Side chains at the interface of a nanobody and an ABM domain-containing protein

The target is an ABM domain-containing protein, with the sequence: MEKVMVYFDMPGVSGEQYDQVWRDLRESGNPTPKGLLHHAAAPTPNSWLVVDVWESEDDFKEFGKTLMPILEKNGFPKGDPVILPLHNMYVSSALHEYESKI

The starting nanobody, numbered sequentially along the chain and not by an antibody scheme, is: EVQLVESGGGLVQPGGSLRLSCAASGFTSSIHTTAWFRQAPGKEREGVSGITSFIDYTYYADSVKGRFTISSDNAKNTVYLQMNSLRPEDTAVYYCARVDGFLYQIFNEEEYDYWGKGTLVTVSS

Predicted complex (target, then binder):
């Protein structure tokens, strides 16, 4: 299976809307996102940007089914992800100390 | 040229079945949301069913849940609506609509960029 990088640029989404999605995911008791290898998110001037690395496109698709009702509930605008084959990724050993908020 | 073409409409007795097709051509994105809307004479157009074909996540209006099934054949770029146990109140012009990407507010008509011309379904009383 080929790893993929997935890029979402979500116009008009706020940090609070983004944080609420993660709270809803934790509250739902749903499975840990299988195959999610990296998740990073940041604001841009007019949007909220997410960059993921997934073990496979299929793992991303499966998580999408869990995410759809949560994004609907929280009023998210249309998403148009860009899915790219992963060419390279560096992970620093320093990140082993970072505690995920997922 | 981008096109959506509905087919499969017709006249059917109450309790009967029809299968509608929405054939798409000229689209380049594999990630899309496709929905069926219907408009009965003298009424507002309303959402019926939708699918996000990349993940095959489906939606149904309460009035059709359990009777209608939406599906996608990505190899043929076609979305189907199987309509069973049809009732006179299902009589309407049925339209397919499509937008690239994931749409979460699936029955919000303003979000759809492309529309077919519609196919008439008549369920005789």
């Amino acid at each position: 299976m080929e790893k993929v990088m997935v890029y979402f640029d979500m116009p008009g989404v706020s940090g609070e809307q983004y944080d609420q999605v993660w709270r809803d995911l934790r509250e739902s008791g749903n499975p840990t996102p299988k195959g999610l290898l990296h998740h990073a998110a940041a604001p841009t001037p007019n949007s909220w940007l997410v960059v993921d690395v997934w073990e496979s496109e299929d793992d991303f698709k499966e998580f999408g089914k869990t995410l759809m009702p949560i994004l609907e509930k929280n009023g998210f605008p249309k998403g148009d992800p860009v899915i790219l084959p992963l060419h390279n990724m560096y992970v620093s050993s320093a990140l082993h100390e970072y505690e995920s908020k997922i | 040229e981008v096109q959506l073409v509905e087919s499969g409409g017709g006249l059917v007795q109450p309790g009967g079945s029809l299968r509608l097709s929405c054939a798409a051509s000229g689209f380049t994105s594999s990630i899309h949301t496709t929905a069926w809307f219907r408009q009965a004479p003298g009424k507002e157009r309303e959402g019926v069913s939708g699918i996000t074909s990349f993940i095959d996540y489906t939606y149904y209006a309460d009035s059709v849940k359990g009777r209608f099934t939406i599906s996608s054949d990505n190899a043929k770029n076609t979305v189907y609506l199987q309509m069973n146990s049809l009732r006179p109140e299902d009589t309407a012009v049925y339209y397919c609509a499509r937008v690239d990407g994931f749409l979460y507010q699936i029955f919000n008509e303003e979000e759809y960029d492309y529309w077919g011309k519609g196919t008439l379904v008549t369920v005789s009383s």

Every structure and outcome here is a computed prediction, with no assay behind it.

Q: In the binder's CDR3 loop, Asp100 makes a backbone hydrogen bond to target Lys78, and Gly101 grazes target Gly79 and Asp80. Would you say p.Asp100Gln + p.Gly101Met pushes predicted affinity up or down?

A: Up, and this candidate becomes the current lead. Gln100 gives up the bond, but Met101 packs against target Lys78, Gly79 and Asp80, and binder Tyr104 and Gln105 gain hydrogen bonds to the same loop's backbone. The added packing may help, as may removing a negative charge near Asp80.

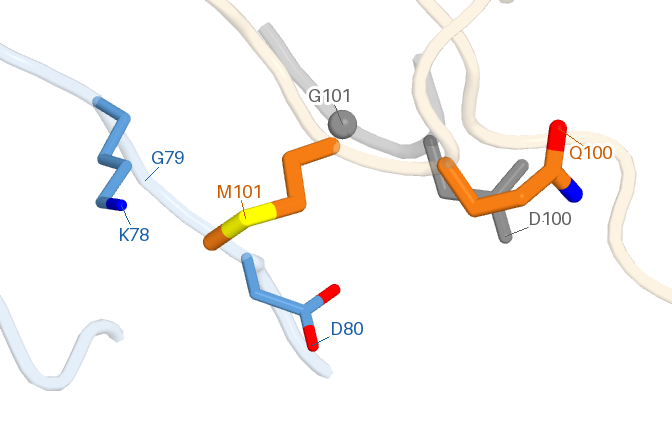
p.Gly101Met and p.Asp100Gln beside target Lys78, Gly79 and Asp80, with old side chains gray, new ones orange and target residues blue. In every panel, a dashed line is a polar contact in that particular model; the text follows the consensus of the predictions, so the two can differ.

Q: In CDR2, Thr52 rests on target Met68 and Tyr59 on Glu72. In CDR3, Phe102 packs on target Pro81 and pairs backbones with Gly79, while Leu103 brushes Met68, Pro77 and Lys78. Does p.Thr52Asn + p.Tyr59His + p.Phe102His + p.Leu103Lys gain affinity?

A: No, predicted affinity falls sharply, and no reliable binding arrangement emerges. More polar side chains may suit the greasy Met68 and Pro81 poorly, but no single change can be blamed.

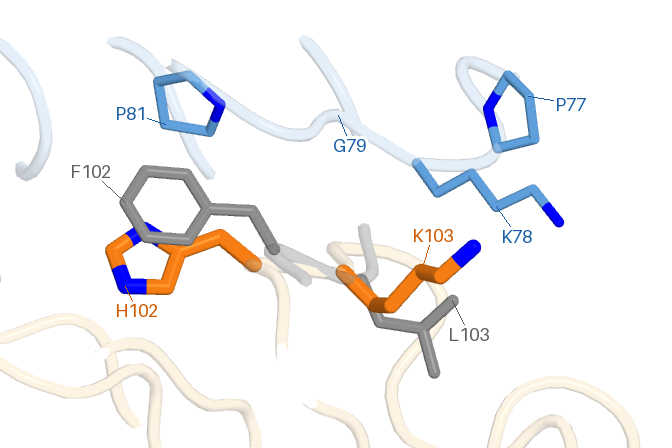
p.Phe102His and p.Leu103Lys, overlaid on the earlier pose, near target Pro77, Lys78, Gly79 and Pro81.

Q: Binder Ser53 has no steady contact, Phe54 lies against target Glu57, Phe60, Lys61 and Ile83, and Met101 covers target Lys78 to Asp80. After p.Ser53Thr + p.Phe54Tyr + p.Met101Gly, how well is the binder expected to bind?

A: Better than before, making this the current lead. Tyr54 keeps the ring's packing and adds a hydrogen bond to target Glu57, while Thr53 stays out of contact. With the methionine gone, binder Gln100 hydrogen-bonds to target Asp80. The new bonds plausibly explain the gain, and Met101 appears dispensable.

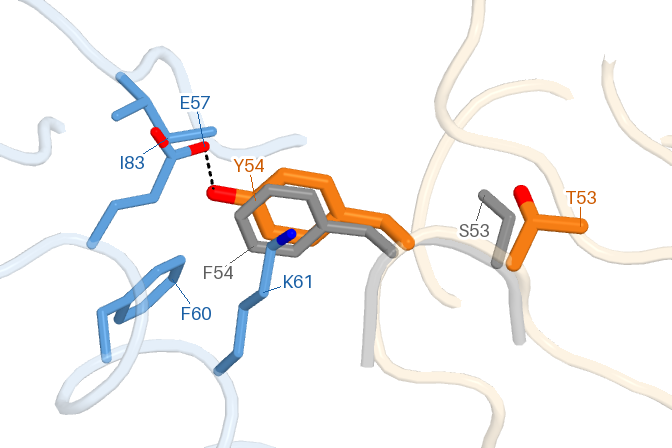
p.Phe54Tyr and p.Ser53Thr with target Glu57, Phe60, Lys61 and Ile83.

Q: Binder Gln100 now bonds to target Asp80, Leu103 skims target Met68, Pro77 and Lys78, and Ile106 has no steady partner. True or false: p.Gln100Gly + p.Leu103Gln + p.Ile106Tyr changes predicted binding very little.

A: False; it deteriorates, and the current lead stays. Gly100 trades Asp80 for a backbone bond to target Lys78, Gln103 remains peripheral, and Tyr106 reaches target Met68. Binder Phe102 loses target Phe8, and Tyr104 loses its backbone bond to target Pro77. The losses may outweigh the gains here.

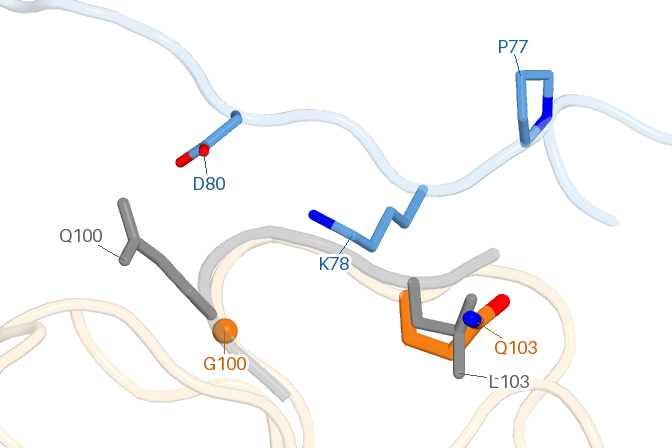
p.Gln100Gly and p.Leu103Gln near target Pro77, Lys78 and Asp80.

Q: Binder Tyr57 lies along the target helix at Lys65, Met68 and Pro69. Gly101 grazes target Gly79 and Asp80, and Phe102 packs on target Phe8 and Pro81. If we swap in p.Tyr57Leu + p.Gly101Arg + p.Phe102Tyr, does the binder hold on any differently?

A: Yes, it is predicted to lose much of its hold, with no dependable placement on the target. Leucine offers the helix less surface, arginine brings a positive charge near Lys78, and tyrosine adds a hydroxyl to a nonpolar site. Any of these could contribute.

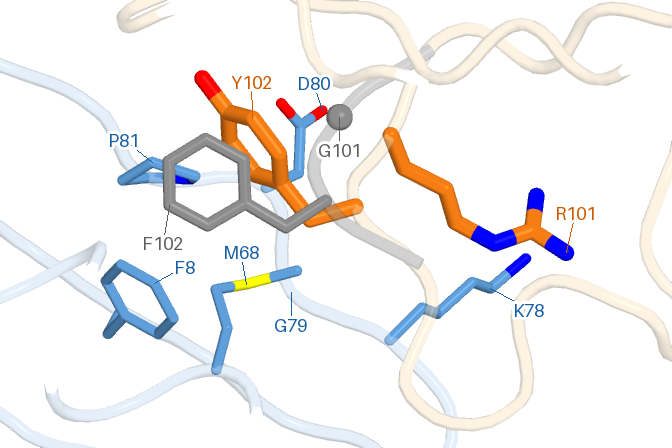
p.Phe102Tyr and p.Gly101Arg, overlaid on the earlier pose, with target Phe8, Met68 and Lys78 to Pro81.

Q: Return to binder Gln100, bonded to target Asp80, and Ile106, which lacks a steady contact. In your opinion, does p.Gln100Gly + p.Ile106Tyr move predicted affinity up or down?

A: Neither, it seems, so the current lead stands. Gly100 makes no lasting contact, while Tyr106 packs on and hydrogen-bonds to target Glu72, perhaps compensating. The earlier candidate that also carried p.Leu103Gln fared worse, suggesting that glutamine has a cost in this setting.

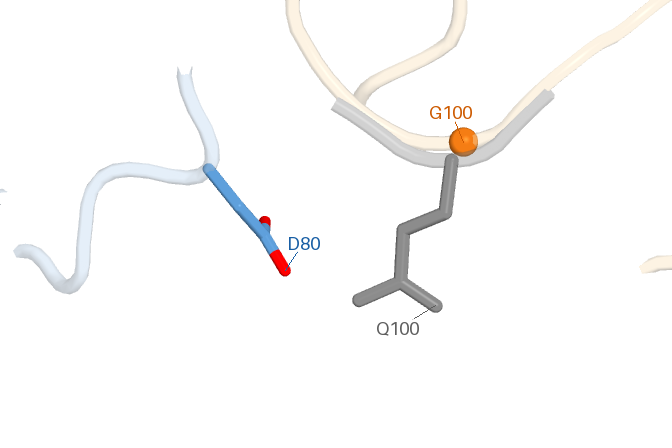
p.Gln100Gly beside target Asp80.

Q: In the current lead, Thr52 only grazes target Met68, Gln100 bonds to target Asp80, and Leu103 sits at the interface's edge. Is p.Thr52Val + p.Gln100Gly + p.Leu103Gln a gain-of-affinity combination?

A: No, predicted affinity is about unchanged, and the candidate is not kept. Val52, with a methyl in place of threonine's hydroxyl, packs against Met68. Gly100 bonds to target Lys78 through the backbone, and Gln103 touches little. Better nonpolar packing may offset the lost bonds from binder Gln100 to Asp80 and binder Tyr104 to target Pro77.

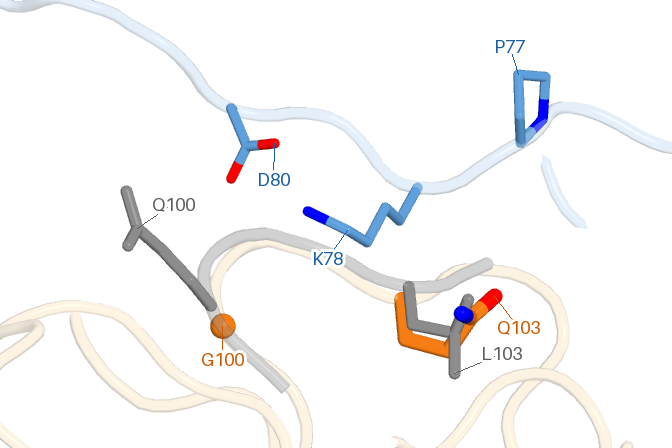
p.Gln100Gly and p.Leu103Gln alongside target Pro77, Lys78 and Asp80.

Q: Binder Tyr57 covers target Lys65, Met68 and Pro69, and Phe102 meets target Phe8, Gly79 and Pro81. After p.Tyr57Leu + p.Phe102Ile, how well does the binder bind?

A: Far less well, by prediction. Leu57 misses Pro69. Ile102 keeps Pro81 and the backbone bond to Gly79 but touches Met68 instead of Phe8, and binder Tyr104 and Gln105 lose their bonds to the target loop. Both replacements are hydrophobic, so ring size or shape probably matters at one or both positions.

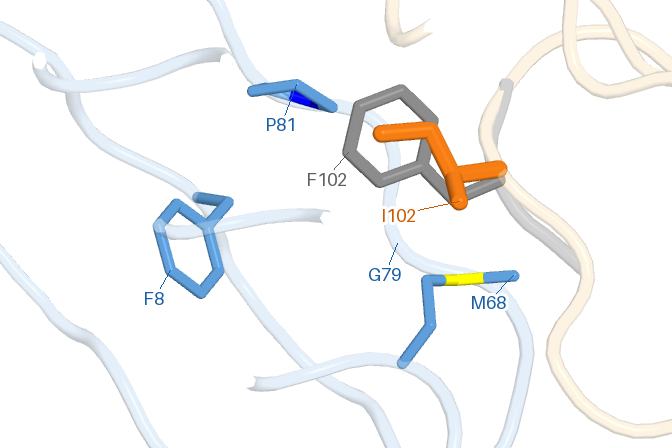
p.Phe102Ile with target Phe8, Met68, Gly79 and Pro81.

Q: Binder Leu103 is peripheral, whereas Tyr104 nestles between target Met68 and Leu71 on the helix and Phe76 to Gly79 on the loop. True or false: p.Leu103Ala + p.Tyr104Phe makes little difference to predicted binding.

A: True, and the current lead remains. Phe104 fills much the same site and also reaches target Phe8, while Ala103 stays marginal. Binder Gln100 lets go of target Asp80. Neither the hydroxyl at 104 nor the bulk at 103 seems essential.

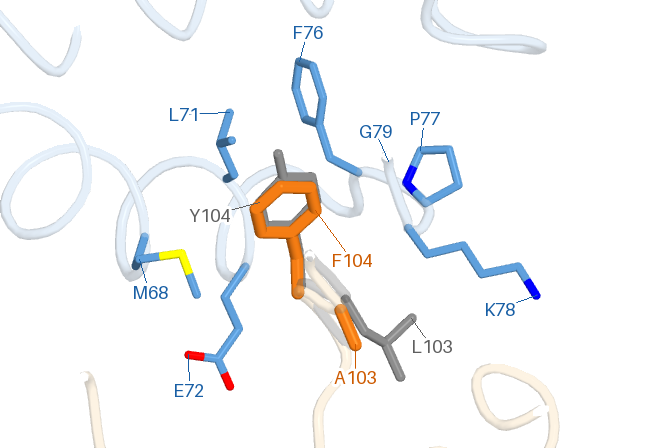
p.Tyr104Phe and p.Leu103Ala with target Met68, Leu71, Glu72 and Phe76 to Gly79.

Q: Binder Tyr57 rests on the target helix, Gly101 lies near target Asp80, and Tyr104 sits between helix and loop. If we swap in p.Tyr57Gln + p.Gly101Glu + p.Tyr104Phe, does the predicted hold change?

A: Yes, it weakens greatly, and no trustworthy complex is modelled. Since Phe104 was tolerated before, suspicion falls on the other changes. Gln57 removes a ring from the helix, and Glu101 may be repelled by Asp80.

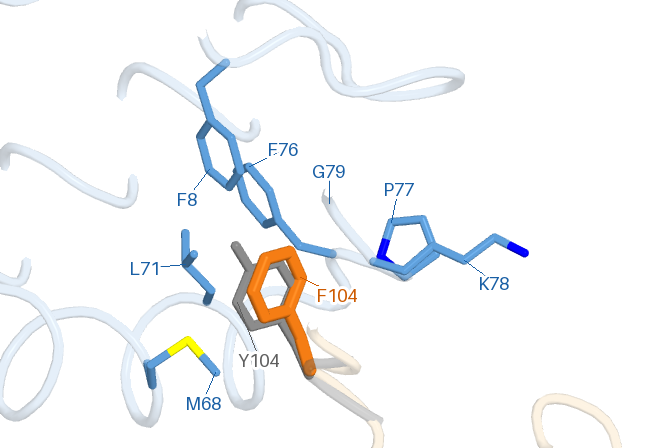
p.Tyr104Phe with target Phe8, Met68, Leu71 and Phe76 to Gly79.

Q: Binder Tyr54 bonds to target Glu57, Tyr57 packs around target Met68, and Tyr104 contacts target Leu71 and Phe76, among others. Which way would you expect p.Tyr54Lys + p.Tyr57Phe + p.Tyr104His to push affinity?

A: Steeply down in the prediction, which settles on no clear arrangement. Lys54 could in principle pair with Glu57, but it sacrifices ring packing and neighbours target Lys61. His104 may be too polar for its site, and the effect of Phe57 cannot be separated.

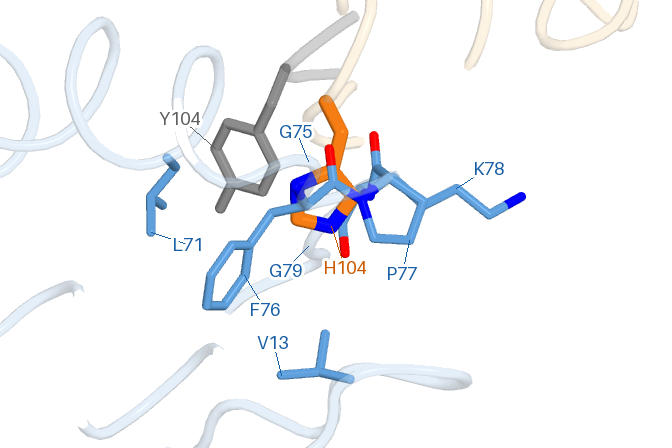
p.Tyr104His, overlaid on the earlier pose, with target Val13, Leu71 and Gly75 to Gly79.

Q: Binder Phe102 packs on target Phe8 and Pro81, and Tyr104 pairs backbones with target Pro77 while filling the site beside it. Does p.Phe102Glu + p.Tyr104Ile gain affinity?

A: No, predicted affinity drops a long way. Glu102 loses its packing and its backbone bond to target Gly79, leaving only glancing contacts. Ile104 keeps most of its neighbours but loses the Pro77 bond. A carboxylate near target Asp80, in place of a nonpolar ring, is a likely liability, though the isoleucine may share the blame.

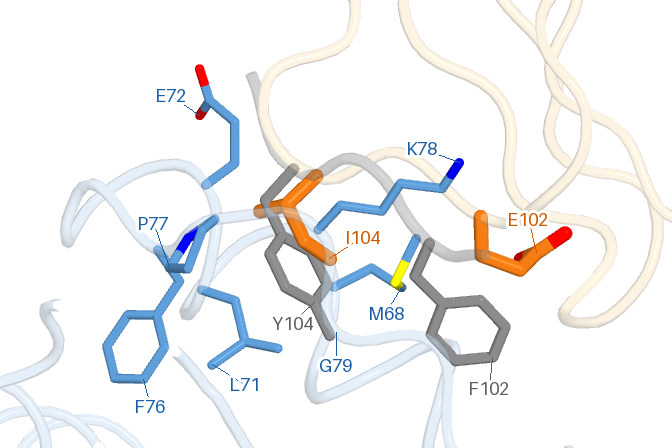
p.Tyr104Ile and p.Phe102Glu with target Met68, Leu71, Glu72 and Phe76 to Gly79.

Q: Binder Thr52 and Leu103 each brush target Met68, Gln100 bonds to target Asp80, and Ile106 has no steady contact. After p.Thr52Val + p.Gln100Gly + p.Leu103Gln + p.Ile106Tyr, how well is the binder expected to bind?

A: Better than before, and this becomes the current lead. Val52 packs on Met68, while Tyr106 hydrogen-bonds to that residue's backbone and rests on target Glu72. Gly100 makes a backbone bond to target Lys78, and Gln103 stays peripheral. The same set fared worse than the previous lead without Val52 and merely matched it without Tyr106. Both therefore help in this background, perhaps by gripping the helix together.

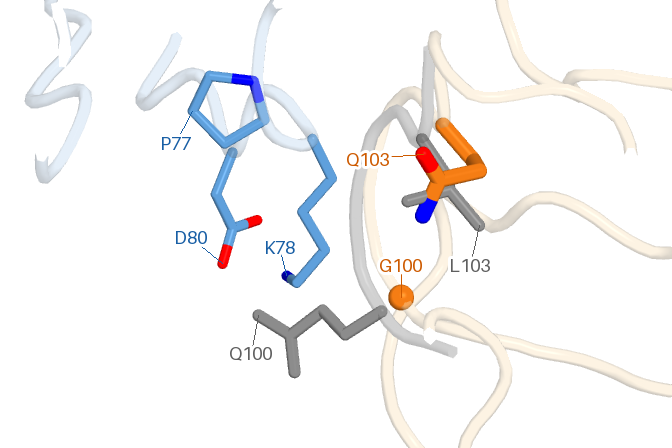
p.Gln100Gly and p.Leu103Gln next to target Pro77, Lys78 and Asp80.

Q: Binder Ile55 packs on target Lys61, Gly64, Lys65 and Met68. Gln103 grazes target Met68 and Lys78, and Gln105 touches target Gly75 and bonds to the backbone of Phe76. True or false: p.Ile55Ser + p.Gln103Glu + p.Gln105Gly changes predicted binding very little.

A: False; it deteriorates badly. Ser55 only skims the helix, Glu103 remains marginal, and Gly105 makes a backbone bond to target Glu72 in place of the loop contacts. Glycine leaves an opening on the helix at Gly64, which isoleucine probably fills better than serine. The lost loop contacts may also count.

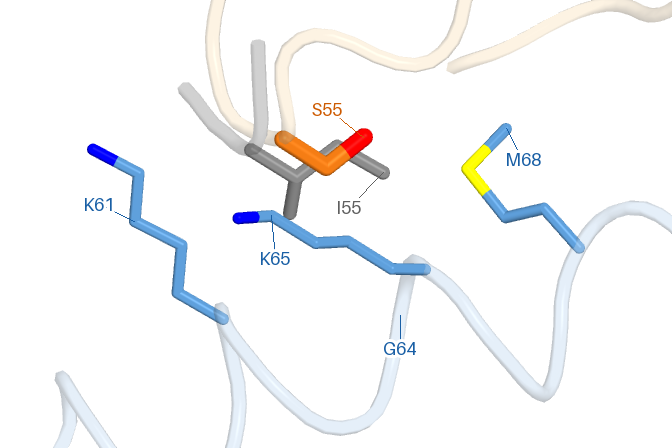
p.Ile55Ser with target Lys61, Gly64, Lys65 and Met68.

Q: Binder Tyr54 and Ile55 cover the target helix from Glu57 to Met68, Phe102 packs on target Phe8 and Pro81, and Tyr106 meets target Met68 and Glu72. If we swap in p.Tyr54Asp + p.Ile55Asp + p.Phe102His + p.Tyr106Trp, does the binder hold on differently?

A: Yes, its predicted hold is far weaker, with no credible docking. Despite the target's nearby lysines, the aspartates probably cannot replace the lost packing, and Asp54 would approach Glu57. The other changes cannot be judged separately.

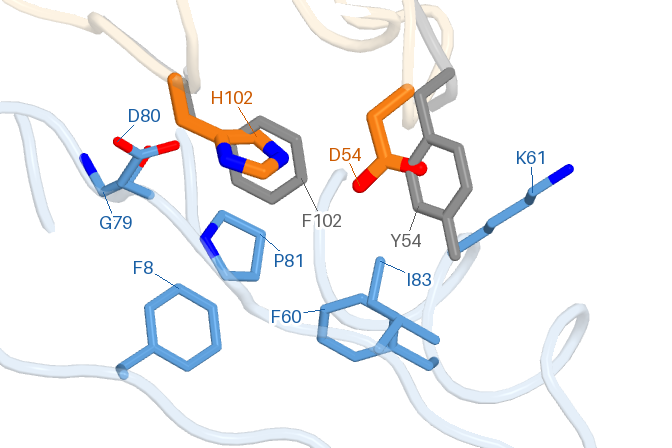
p.Phe102His and p.Tyr54Asp, overlaid on the earlier pose, with target Phe8, Phe60, Lys61, Gly79 to Pro81 and Ile83.

Q: Binder Tyr54 and Tyr57 lie on the target helix, Val99 packs on target Lys78, and Phe102 on target Phe8 and Pro81. Do you think p.Tyr54Trp + p.Tyr57Phe + p.Val99Tyr + p.Phe102Tyr sends predicted affinity up or down?

A: Far down, and the binder's position becomes uncertain. Every ring stays aromatic, so aromatic character alone seems insufficient. Crowding or a misplaced hydroxyl is possible, but there are no reliable contacts to explain the result.

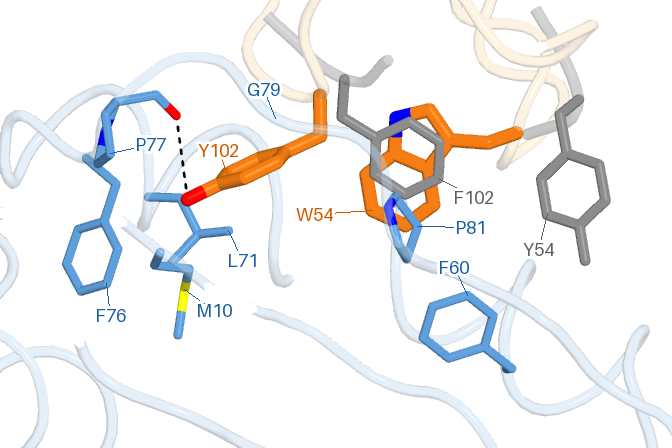
p.Phe102Tyr and p.Tyr54Trp with target Met10, Phe60, Leu71, Phe76, Pro77, Gly79 and Pro81.

The best design overall carries p.Thr52Val + p.Ser53Thr + p.Phe54Tyr + p.Asp100Gly + p.Leu103Gln + p.Ile106Tyr relative to the start. It is predicted to bind far better, with a confidently modelled interface.

Its sequence is: EVQLVESGGGLVQPGGSLRLSCAASGFTSSIHTTAWFRQAPGKEREGVSGIVTYIDYTYYADSVKGRFTISSDNAKNTVYLQMNSLRPEDTAVYYCARVGGFQYQYFNEEEYDYWGKGTLVTVSS

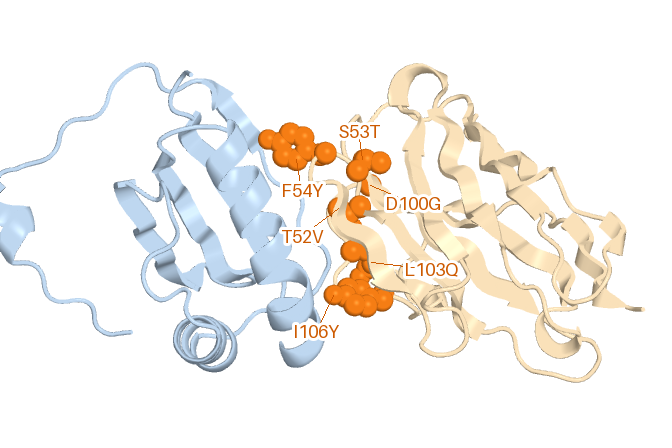
The whole final complex, with the target pale blue, the binder pale orange and side chains that differ from the start as orange spheres.

Along the target's helix, the predictions favor nonpolar packing with well-placed hydrogen bonds. That means binder Tyr54 reaching target Glu57, Ile55 over target Gly64, and Val52, Tyr57 and Tyr106 gathered around target Met68, with Val52 and Tyr106 best introduced together.

At the target's loop, they favor binder Phe102 against target Phe8 and Pro81, tyrosine or phenylalanine at 104 between helix and loop, and hydrogen bonds to the loop's backbone, as from Phe102 and Gln105. Binder Val99 adds packing on target Lys78. Glycine suffices at 100 and 101, and 103 tolerates several side chains.

The predictions argue against charged or small polar residues at the binder's packing positions, and against charge at 101. Every candidate that replaces binder Tyr57 or Phe102 fares far worse, even with another ring. Neither is ever changed alone, so their individual importance is an inference, but the predictions favor keeping both.